The surface this antibody Fv covers on pyridoxal 5'-phosphate synthase from Bacteroidota takes in parts of two helices, a stretch of strand and several loops. It mixes exposed backbone and hydrophobic side chains with a polar helix face bearing two lysines. Every structure here is a model, and every effect on binding comes from a calculation rather than an experiment.

Target (possibly one domain of the protein): METKPIEIFSKWFSEELNLTKVSIPSACCLSTIGIDNYPNARFVALKGIVNDNFIVTGTLTSRKGLEINETNKVALTFWWTETERQVRIQGNAIELNKNLADKYFSKRNRDSQIVSIVSNQGQTLKDIEILNSKYREIEIKSSNQLLTRPENWGGYEIEPIRIEFLEFKTTRFHDRKLYEIKNGRWEETVLQP

Starting Fv: VH: EVKLEESGGGLVQPGGSMKLSCVASGFTFYSVDMNWVRQSPEKGLEWVAEIDLWLGFGVTYYAESVKGRFTISSDKSKRSVYLQMNNLRAEDTGIYFCSLEIQLDEYWGQGTLVTVSS VL: QAVVTQESALTTSPGETVTLTCRSSTGAVRRSYNVNWVQEKPDHLFTGLIGGTDDRNPGVPARFSGSLIGDKAALTITGAQTDDEAIYFCALWYNKQEVFGGGTKLTVL

Predicted starting complex, target first:
Amino acid sequence: METKPIEIFSKWFSEELNLTKVSIPSACCLSTIGIDNYPNARFVALKGIVNDNFIVTGTLTSRKGLEINETNKVALTFWWTETERQVRIQGNAIELNKNLADKYFSKRNRDSQIVSIVSNQGQTLKDIEILNSKYREIEIKSSNQLLTRPENWGGYEIEPIRIEFLEFKTTRFHDRKLYEIKNGRWEETVLQP
Amino acid sequence: EVKLEESGGGLVQPGGSMKLSCVASGFTFYSVDMNWVRQSPEKGLEWVAEIDLWLGFGVTYYAESVKGRFTISSDKSKRSVYLQMNNLRAEDTGIYFCSLEIQLDEYWGQGTLVTVSS
Amino acid sequence: QAVVTQESALTTSPGETVTLTCRSSTGAVRRSYNVNWVQEKPDHLFTGLIGGTDDRNPGVPARFSGSLIGDKAALTITGAQTDDEAIYFCALWYNKQEVFGGGTKLTVL
Repeated sequence: METKPIEIFSKWFSEELNLTKVSIPSACCLSTIGIDNYPNARFVALKGIVNDNFIVTGTLTSRKGLEINETNKVALTFWWTETERQVRIQGNAIELNKNLADKYFSKRNRDSQIVSIVSNQGQTLKDIEILNSKYREIEIKSSNQLLTRPENWGGYEIEPIRIEFLEFKTTRFHDRKLYEIKNGRWEETVLQP
Repeated sequence: EVKLEESGGGLVQPGGSMKLSCVASGFTFYSVDMNWVRQSPEKGLEWVAEIDLWLGFGVTYYAESVKGRFTISSDKSKRSVYLQMNNLRAEDTGIYFCSLEIQLDEYWGQGTLVTVSS
Repeated sequence: QAVVTQESALTTSPGETVTLTCRSSTGAVRRSYNVNWVQEKPDHLFTGLIGGTDDRNPGVPARFSGSLIGDKAALTITGAQTDDEAIYFCALWYNKQEVFGGGTKLTVL
């Protein structure tokens, strides 16, 4: 009988969601291979799972785009404090279809849309009131119009090849299970902690 | 193959209540948008409600004509979406379709007839 | 509240190219409107054709294409066939609501 790690992931995520009070409970660390051979990482939000692929969205500026274009091998890491669980995912990233990115953007809260438009992610911020002023300008200027997705906002669809589940126990021997795609099927291996 | 089957339609008097069901299969039920859309001769196609099913909970949206009277919900089974209709009116008469959007691909059921008449 | 307007009826002939349009009272239709096109055939048989403005659903013939033309969304049938005779609806997403047009009855003679 084939084990379905995506269902385990979804169950664990749901259990954490029921307990956590963090503002972005779907946050995860997206790790990429840097063009200078140093690993690079940043937080992104998981938006969904479609056809067993993980979807993340956000401001995807030139640096991480260049890294993924050079090699599409990535990792996602989740740390769930309330349930004391870690999930590690390795997979292949493909830039999210532009029409899908438009759909995900169109369903964001309007305040989140405006922030995505006004913030020059990664630039030096001299004064927070500059951003507050830009926010108010867009809010007034666009009060009756749909906001257009900024070109640097998008996402990735990540096809997993390995998923590792780590559950911390009250004993010192934490439960670790690895799922790998082999011959088109998920195979489970129990790992030493 | 994606399949949608609506049920629960029938005859009901004004002011009454009815619950429609839509059973869906043939896809992974994690990141889909499910809709109720109705058709009548007077108004054509009219969107009624949407639930965006996302990792164990859903965001709901309603047409102004049904807010406060209709409730869209989903089953923990991951395969059913419901439309609870209260305080029904004659203008709610129509064929009710369940539709599903997976990413950009849209699928429709065959509909269930709701008749609101004395 | 958005009002979506389509031609009420269009007539074409087999082999011809026909374009159906979808206009919004809210202004120019953009990709952020996530326009869908749906075909209705007799006995209320609905088939999704186009999503996200121009993305063809699986199994939909290549003669169907979606686009934006000027301020409107468009469905183009290149080389119409007699079995394309149907009612075609567009729908768009605006202000957390989906809004359908009135539908275009396409006749193929």

Numbering runs sequentially along each chain. H: and L: mark the binder's heavy and light chains, and unprefixed residues belong to the target. Each step mutates the baseline, meaning the best design so far.

## Step 1: CDR-H1 and CDR-H2

With H:S31R and H:L55K, predicted affinity falls sharply. In the baseline, H:Ser31 hydrogen bonds to the backbone of Ile49, and H:Leu55 rests against Phe13, Leu46, Gly48 and Ile49. The mutant cannot be placed reliably on the target, so its contacts are unknown. A lysine plausibly suits that hydrophobic patch poorly, but the arginine could share the blame.

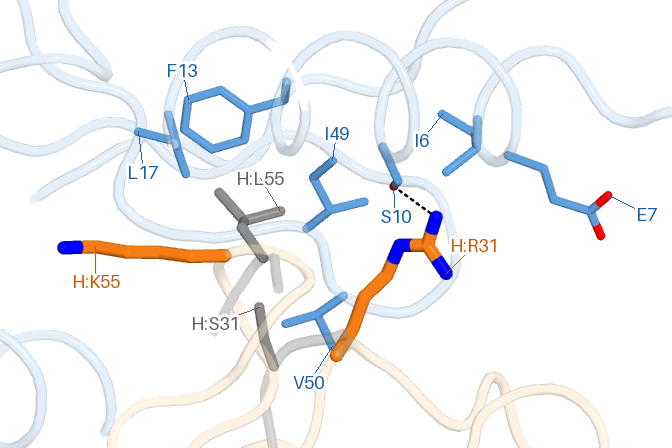
H:S31R and H:L55K near Phe13, Leu17 and Ile49, with old side chains in gray, new ones in orange and target residues in blue. Each close-up shows one of several predicted models, with close polar atoms joined by dashes; the text follows the consensus of the predictions, so the two can differ.

## Step 2: CDR-H1 and CDR-L1

The pair H:S31Q and L:Y33R ranks lower than the baseline. H:Gln31 gives up the serine's hydrogen bond and only grazes Lys47 through Val50 and Tyr104. L:Arg33 still lies against Leu146, as the tyrosine does, though it brings a charge to a nonpolar partner. Either change could account for the drop.

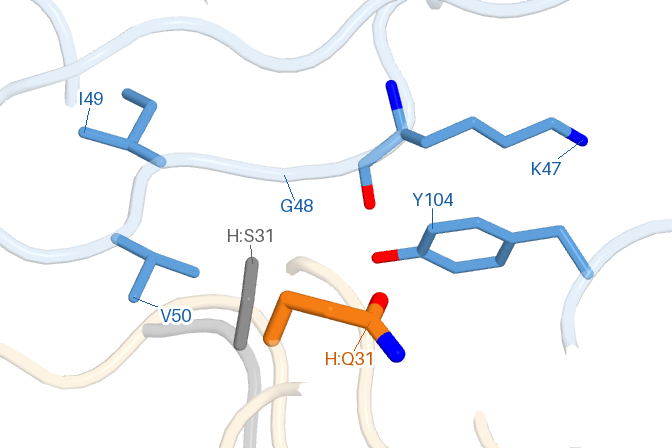
H:S31Q beside Lys47 through Val50 and Tyr104.

## Step 3: CDR-H3 and CDR-L3

H:Q103D with L:K96Q leaves predicted affinity about level. H:Asp103 keeps both the glutamine's packing against Val50 and Leu100 and its backbone hydrogen bond to Lys103. A bond made by the main chain can survive a side-chain swap, which may explain the tolerance. Neither L:Lys96 nor L:Gln96 has a lasting contact with the target.

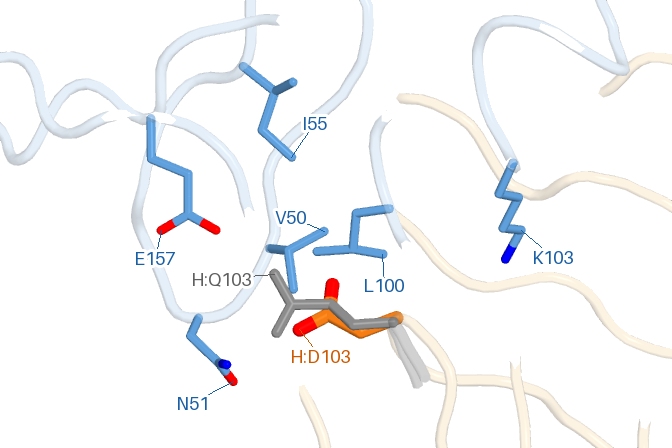
H:Q103D with Val50, Leu100 and Lys103.

## Step 4: CDR-H3 and CDR-L3

Combining H:Q103L with L:Y94M makes no real difference to the ranking. H:Leu103 reproduces the glutamine's contacts, so amide, acid and hydrocarbon side chains all appear to fit here. L:Met94 loses the tyrosine's hydrogen bond to the Asn144 backbone and only brushes Leu146. Either those contacts are worth little or something offsets their loss, perhaps the new contacts of H:Trp54 with Ser26 and Leu46.

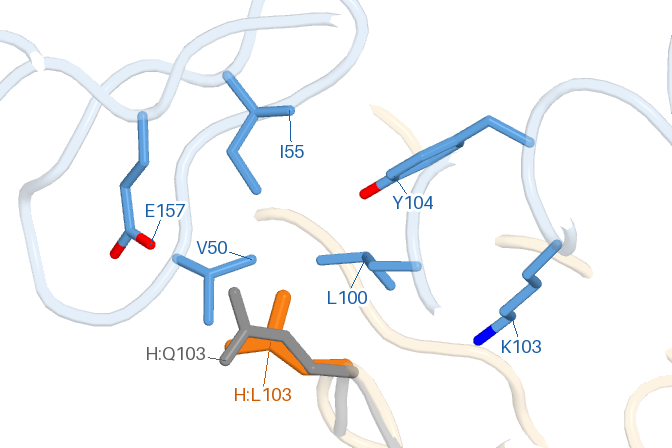
H:Q103L among Val50, Leu100, Lys103 and Tyr104.

## Step 5: CDR-H3 and CDR-L1

A design carrying H:L104I and L:Y33L underperforms in silico. H:Leu104 sits against Asn99 and Leu100, whereas the isoleucine makes only glancing contact with Asn99 and Lys103. Branching closer to the backbone probably makes it a poorer match for the helix surface. L:Leu33 keeps the Leu146 contact, but losing the aromatic ring may also carry a cost.

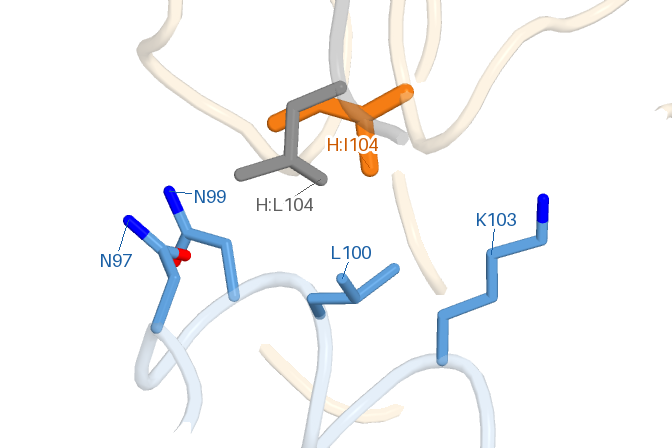
H:L104I next to Asn99, Leu100 and Lys103.

## Step 6: CDR-H1 and CDR-H2

After H:D33E and H:D52Q, the design ranks about the same as the baseline. H:Glu33 preserves the salt bridges to Lys103 and Lys107, while H:Gln52 loses the aspartate's bridge to Lys107 and hardly reaches it. In the baseline, H:Asp33, H:Glu50 and H:Asp52 all pair with that lysine, so one acid may be dispensable.

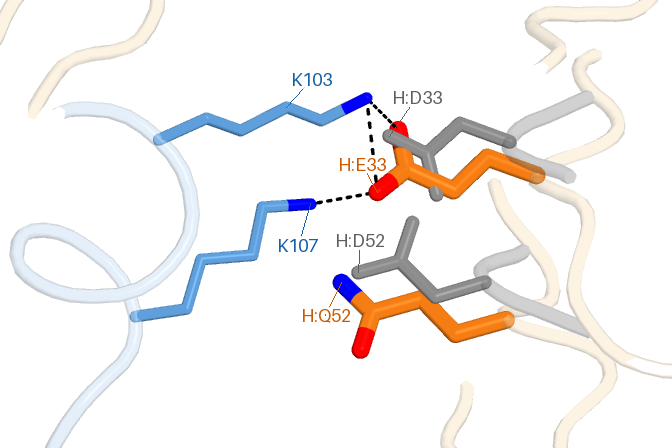
H:D33E and H:D52Q facing Lys103 and Lys107.

## Step 7: CDR-H1 and CDR-H3

Predicted affinity falls when H:S31Y and H:I102Y go in together. H:Tyr31 trades the bond to the Ile49 backbone for one to Ser10, and leans on Ile49. H:Tyr102 bonds to the backbone of Asn51, where the isoleucine merely skims Val50. H:Gln103 also gains a bond to Asn51 but leaves Leu100. The added hydrogen bonds may not repay the lost contacts, since polar groups must shed water to form them.

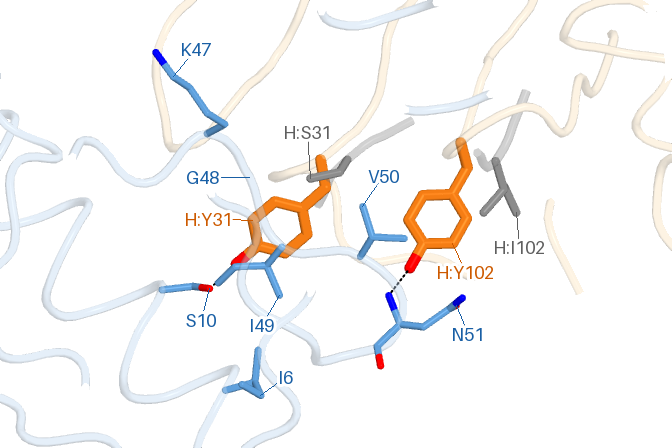
H:S31Y and H:I102Y near Ser10, Ile49, Val50 and Asn51.

## Step 8: CDR-L3

The single mutation L:Y94R ranks lower. The arginine keeps the hydrogen bond to the Asn144 backbone but no longer lies against Leu146. Methionine gives up most of that packing in step 4 without a net penalty, so lost packing may not be the whole story. The added positive charge could be unwelcome on a target surface that already has several basic residues.

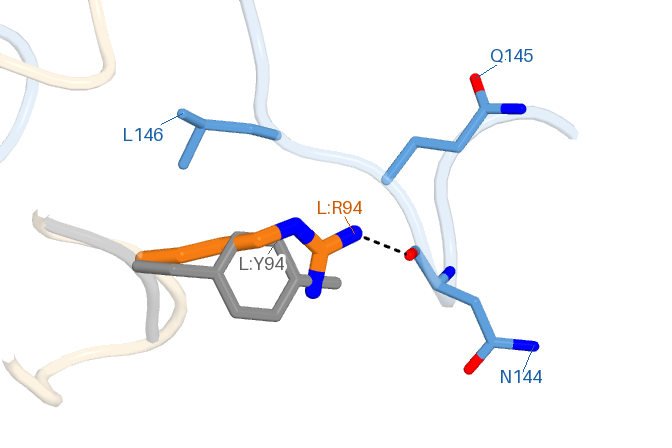
L:Y94R by Asn144, Gln145 and Leu146.

## Step 9: CDR-H1

H:Y30L plus H:S31K performs much like the baseline in silico. H:Leu30 leaves the tyrosine's site on Ile6 and Ser10, settles against Ile49 and makes a main-chain hydrogen bond with it. H:Lys31 loses the serine's bond to Ile49 but lies along Gly48, Val50 and Tyr104. H:Trp54 picks up Phe13, Leu46 and Ile49 as H:Leu55 leaves Leu46 and Gly48.

Of the designs that replace H:Ser31, only this one holds its rank, possibly because the neighbor takes over bonding to the strand.

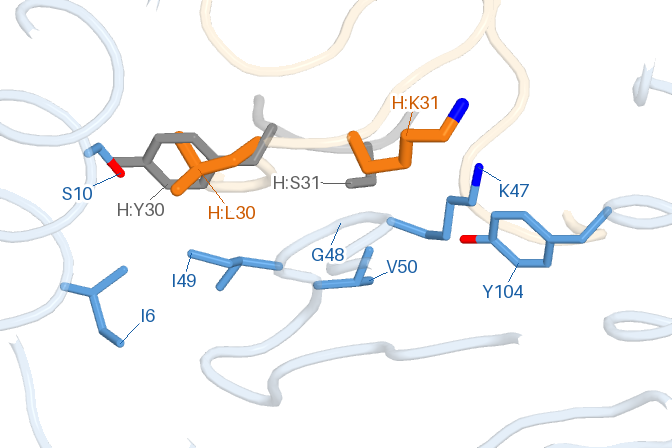
H:S31K and H:Y30L with Ile6, Ser10, Lys47 through Val50 and Tyr104.

## Step 10: CDR-L2

With L:D54S alone, predicted affinity rises sharply, and this design becomes the baseline. Both the aspartate and the serine hydrogen bond to Asn99. H:Trp54 gains Phe13, Leu46 and Ile49 while H:Leu55 gives up Leu46 and Gly48, but that same shift accompanies no gain in step 9.

The contacts therefore do not explain the size of the effect. One possibility is that a small, neutral hydroxyl makes the bond without the cost of partly burying a carboxylate, on a helix that carries its own acid at Asp102.

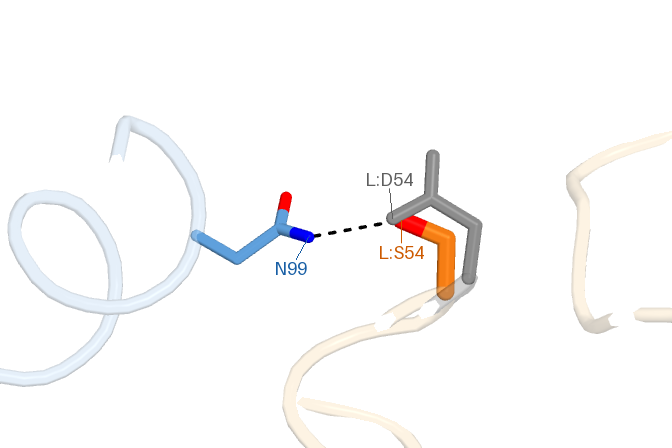
L:D54S beside Asn99.

## Step 11: CDR-H2 and CDR-L1

H:F57K together with L:N34L outperforms the baseline in silico, and both mutations are carried forward. H:Lys57 gives up the phenylalanine's contact with Leu17 and finds no stable partner. L:Leu34 exchanges the asparagine's hydrogen bonds to Ser106 and the Lys103 backbone for packing against both Asp102 and Lys103.

Charged residues have nonpolar carbons near the backbone, and a leucine can cover them. That is a reasonable guess at the source of the gain, although neither mutation is tested alone.

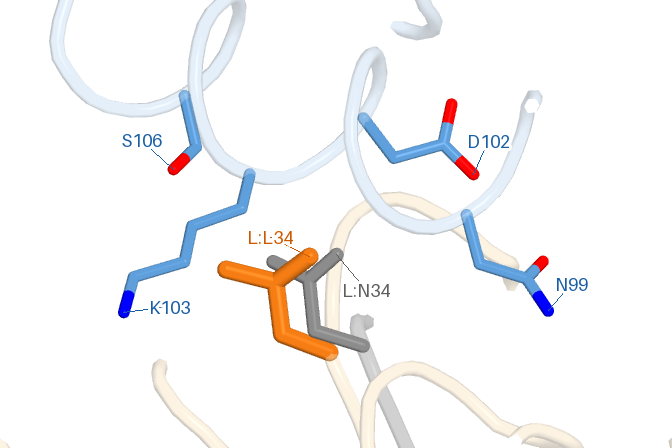
L:N34L with Asn99, Asp102, Lys103 and Ser106.

## Step 12: CDR-L2

L:G52K and L:S54F lower the predicted affinity. In the baseline, both the L:Gly52 backbone and L:Ser54 hydrogen bond to Asn99. The larger replacements press against that residue and make neither bond. L:Lys52 also lies against Lys103, bringing two basic side chains together, and H:Leu104 loses the contact it has by now formed with Lys103. This corner seems to prefer small residues that leave room for hydrogen bonding.

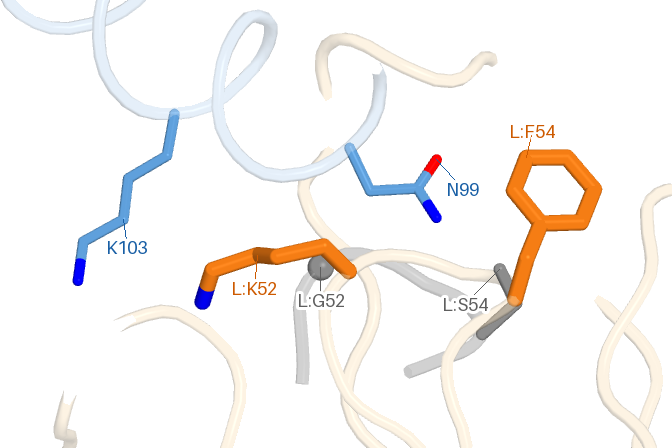
L:G52K and L:S54F near Asn99 and Lys103.

## Step 13: CDR-H3

On its own, H:L104M underperforms in silico. Methionine keeps Asn99 and Leu100 but loses Lys103, and a new hydrogen bond from H:Gln103 to Glu157 does not make up the difference. Taken with the isoleucine in step 5, this suggests that leucine's shape matters here, beyond simple hydrophobicity.

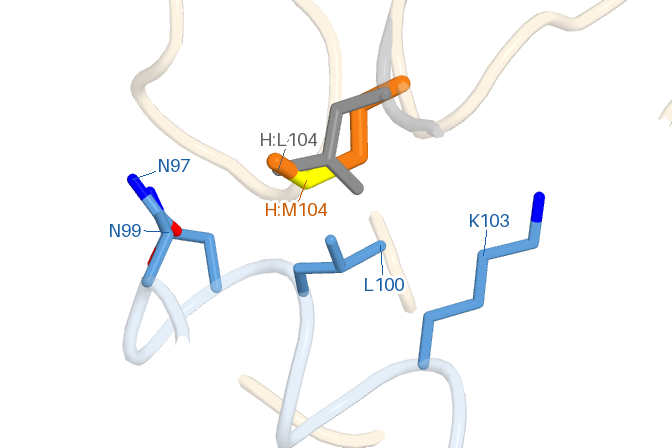
H:L104M next to Asn99, Leu100 and Lys103.

## Step 14: CDR-H1 and CDR-L1

The combination of H:Y30N and L:S32Y ranks far lower. H:Tyr30, which in this baseline touches Ile6, Ser10 and Ile49 and bonds to Ser10, gives way to an asparagine with no persistent contact. L:Tyr32 keeps the serine's contact with Leu146, adds Asp102 and Thr148, and bonds to Thr148. Meanwhile, L:Arg31 shifts its packing from Asp102 to Asn99. The cost could come from losing one ring, from the other crowding its neighbor, or from both.

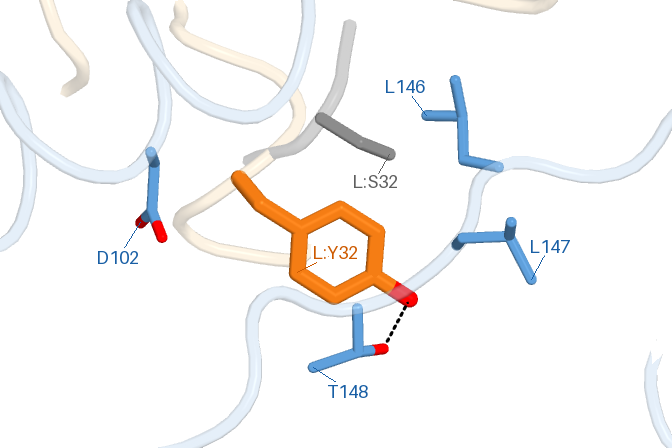
L:S32Y among Asp102, Leu146, Leu147 and Thr148.

## Step 15: CDR-H1 and CDR-H3

Predicted affinity rises with H:Y30S and H:Q103G, and the pair joins the baseline. H:Ser30 retains none of the tyrosine's contacts. H:Gly103 drops the packing against Val50 and Leu100 but keeps the backbone hydrogen bond to Lys103, as do the aspartate and leucine tried there.

These losses do not explain a gain. Glycine may let the loop settle more comfortably, but the credit cannot be divided. Since the design does well without H:Tyr30, suspicion for step 14 moves toward L:S32Y.

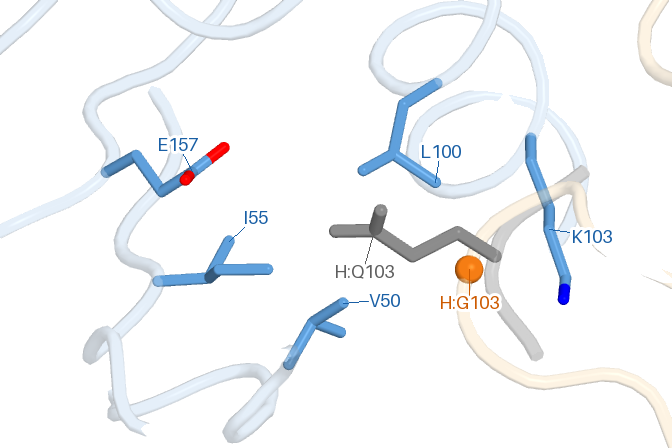
H:Q103G with Val50, Leu100 and Lys103.

## Step 16: CDR-H1 and CDR-L1

H:S30R with L:R30P ranks lower than the baseline. Unlike the serine, H:Arg30 reaches the target, touching Ile49 and forming a salt bridge with the target's Asp52. L:Pro30 loses the arginine's faint contact with Thr148, L:Ser32 comes away from Leu146, and H:Leu104 leaves Lys103. Proline restricts the backbone and may reshape CDR-L1, at a cost that an exposed salt bridge cannot cover.

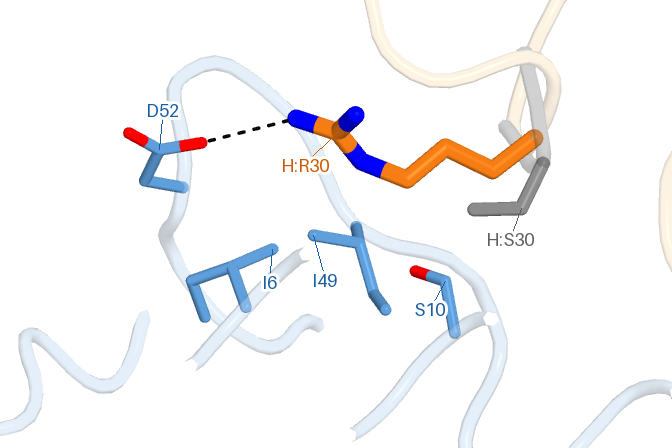
H:S30R near the target's Ile6, Ser10, Ile49 and Asp52.

## What the target asks of a binder

The best design overall is the one from step 15. It carries H:Y30S, H:F57K, H:Q103G, L:N34L and L:D54S, and it ranks far higher than the start, with a confidently predicted interface.

Final Fv: VH: EVKLEESGGGLVQPGGSMKLSCVASGFTFSSVDMNWVRQSPEKGLEWVAEIDLWLGKGVTYYAESVKGRFTISSDKSKRSVYLQMNNLRAEDTGIYFCSLEIGLDEYWGQGTLVTVSS VL: QAVVTQESALTTSPGETVTLTCRSSTGAVRRSYLVNWVQEKPDHLFTGLIGGTSDRNPGVPARFSGSLIGDKAALTITGAQTDDEAIYFCALWYNKQEVFGGGTKLTVL

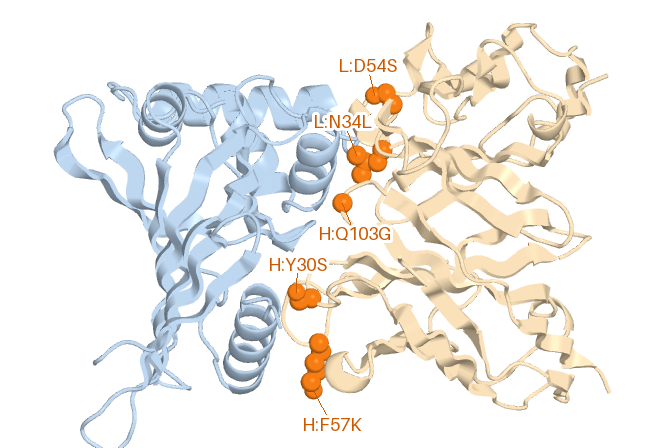
The whole final complex, with the target in pale blue, the binder in pale orange and side chains that differ from the start as orange spheres.

Along the helix from Asn99 to Lys107, the predictions favor acids opposite the lysines. H:Asp33 pairs with both, H:Glu101 with Lys103 and H:Asp52 with Lys107, although that last bridge appears expendable. Asn99 takes hydrogen bonds from L:Arg31, L:Gly52, L:Ser54 and L:Asp55, and the small, neutral serine at L:54 gives the clearest single gain. Leucine is the preferred shape at H:104 and appears to suit L:34, while H:103 needs only its backbone bond.

On the hydrophobic patch around Phe13, Leu17, Leu46 and Ile49, the favored design keeps large nonpolar side chains at H:Trp54 and H:Leu55. It also satisfies the exposed backbone nearby with hydrogen bonds from H:Trp54 and H:Ser31. Leu146 is covered by L:Ser32, L:Tyr33 and L:Tyr94.

The predictions argue against arginine at L:94 and methionine at H:104. With less certainty, because these mutations come in pairs, they also discourage a charge at H:55, bulk at L:32, L:52 or L:54, proline at L:30, and losing the bond to the Ile49 backbone without a replacement. Extra contacts alone are a poor guide here, as several designs add them and still rank lower.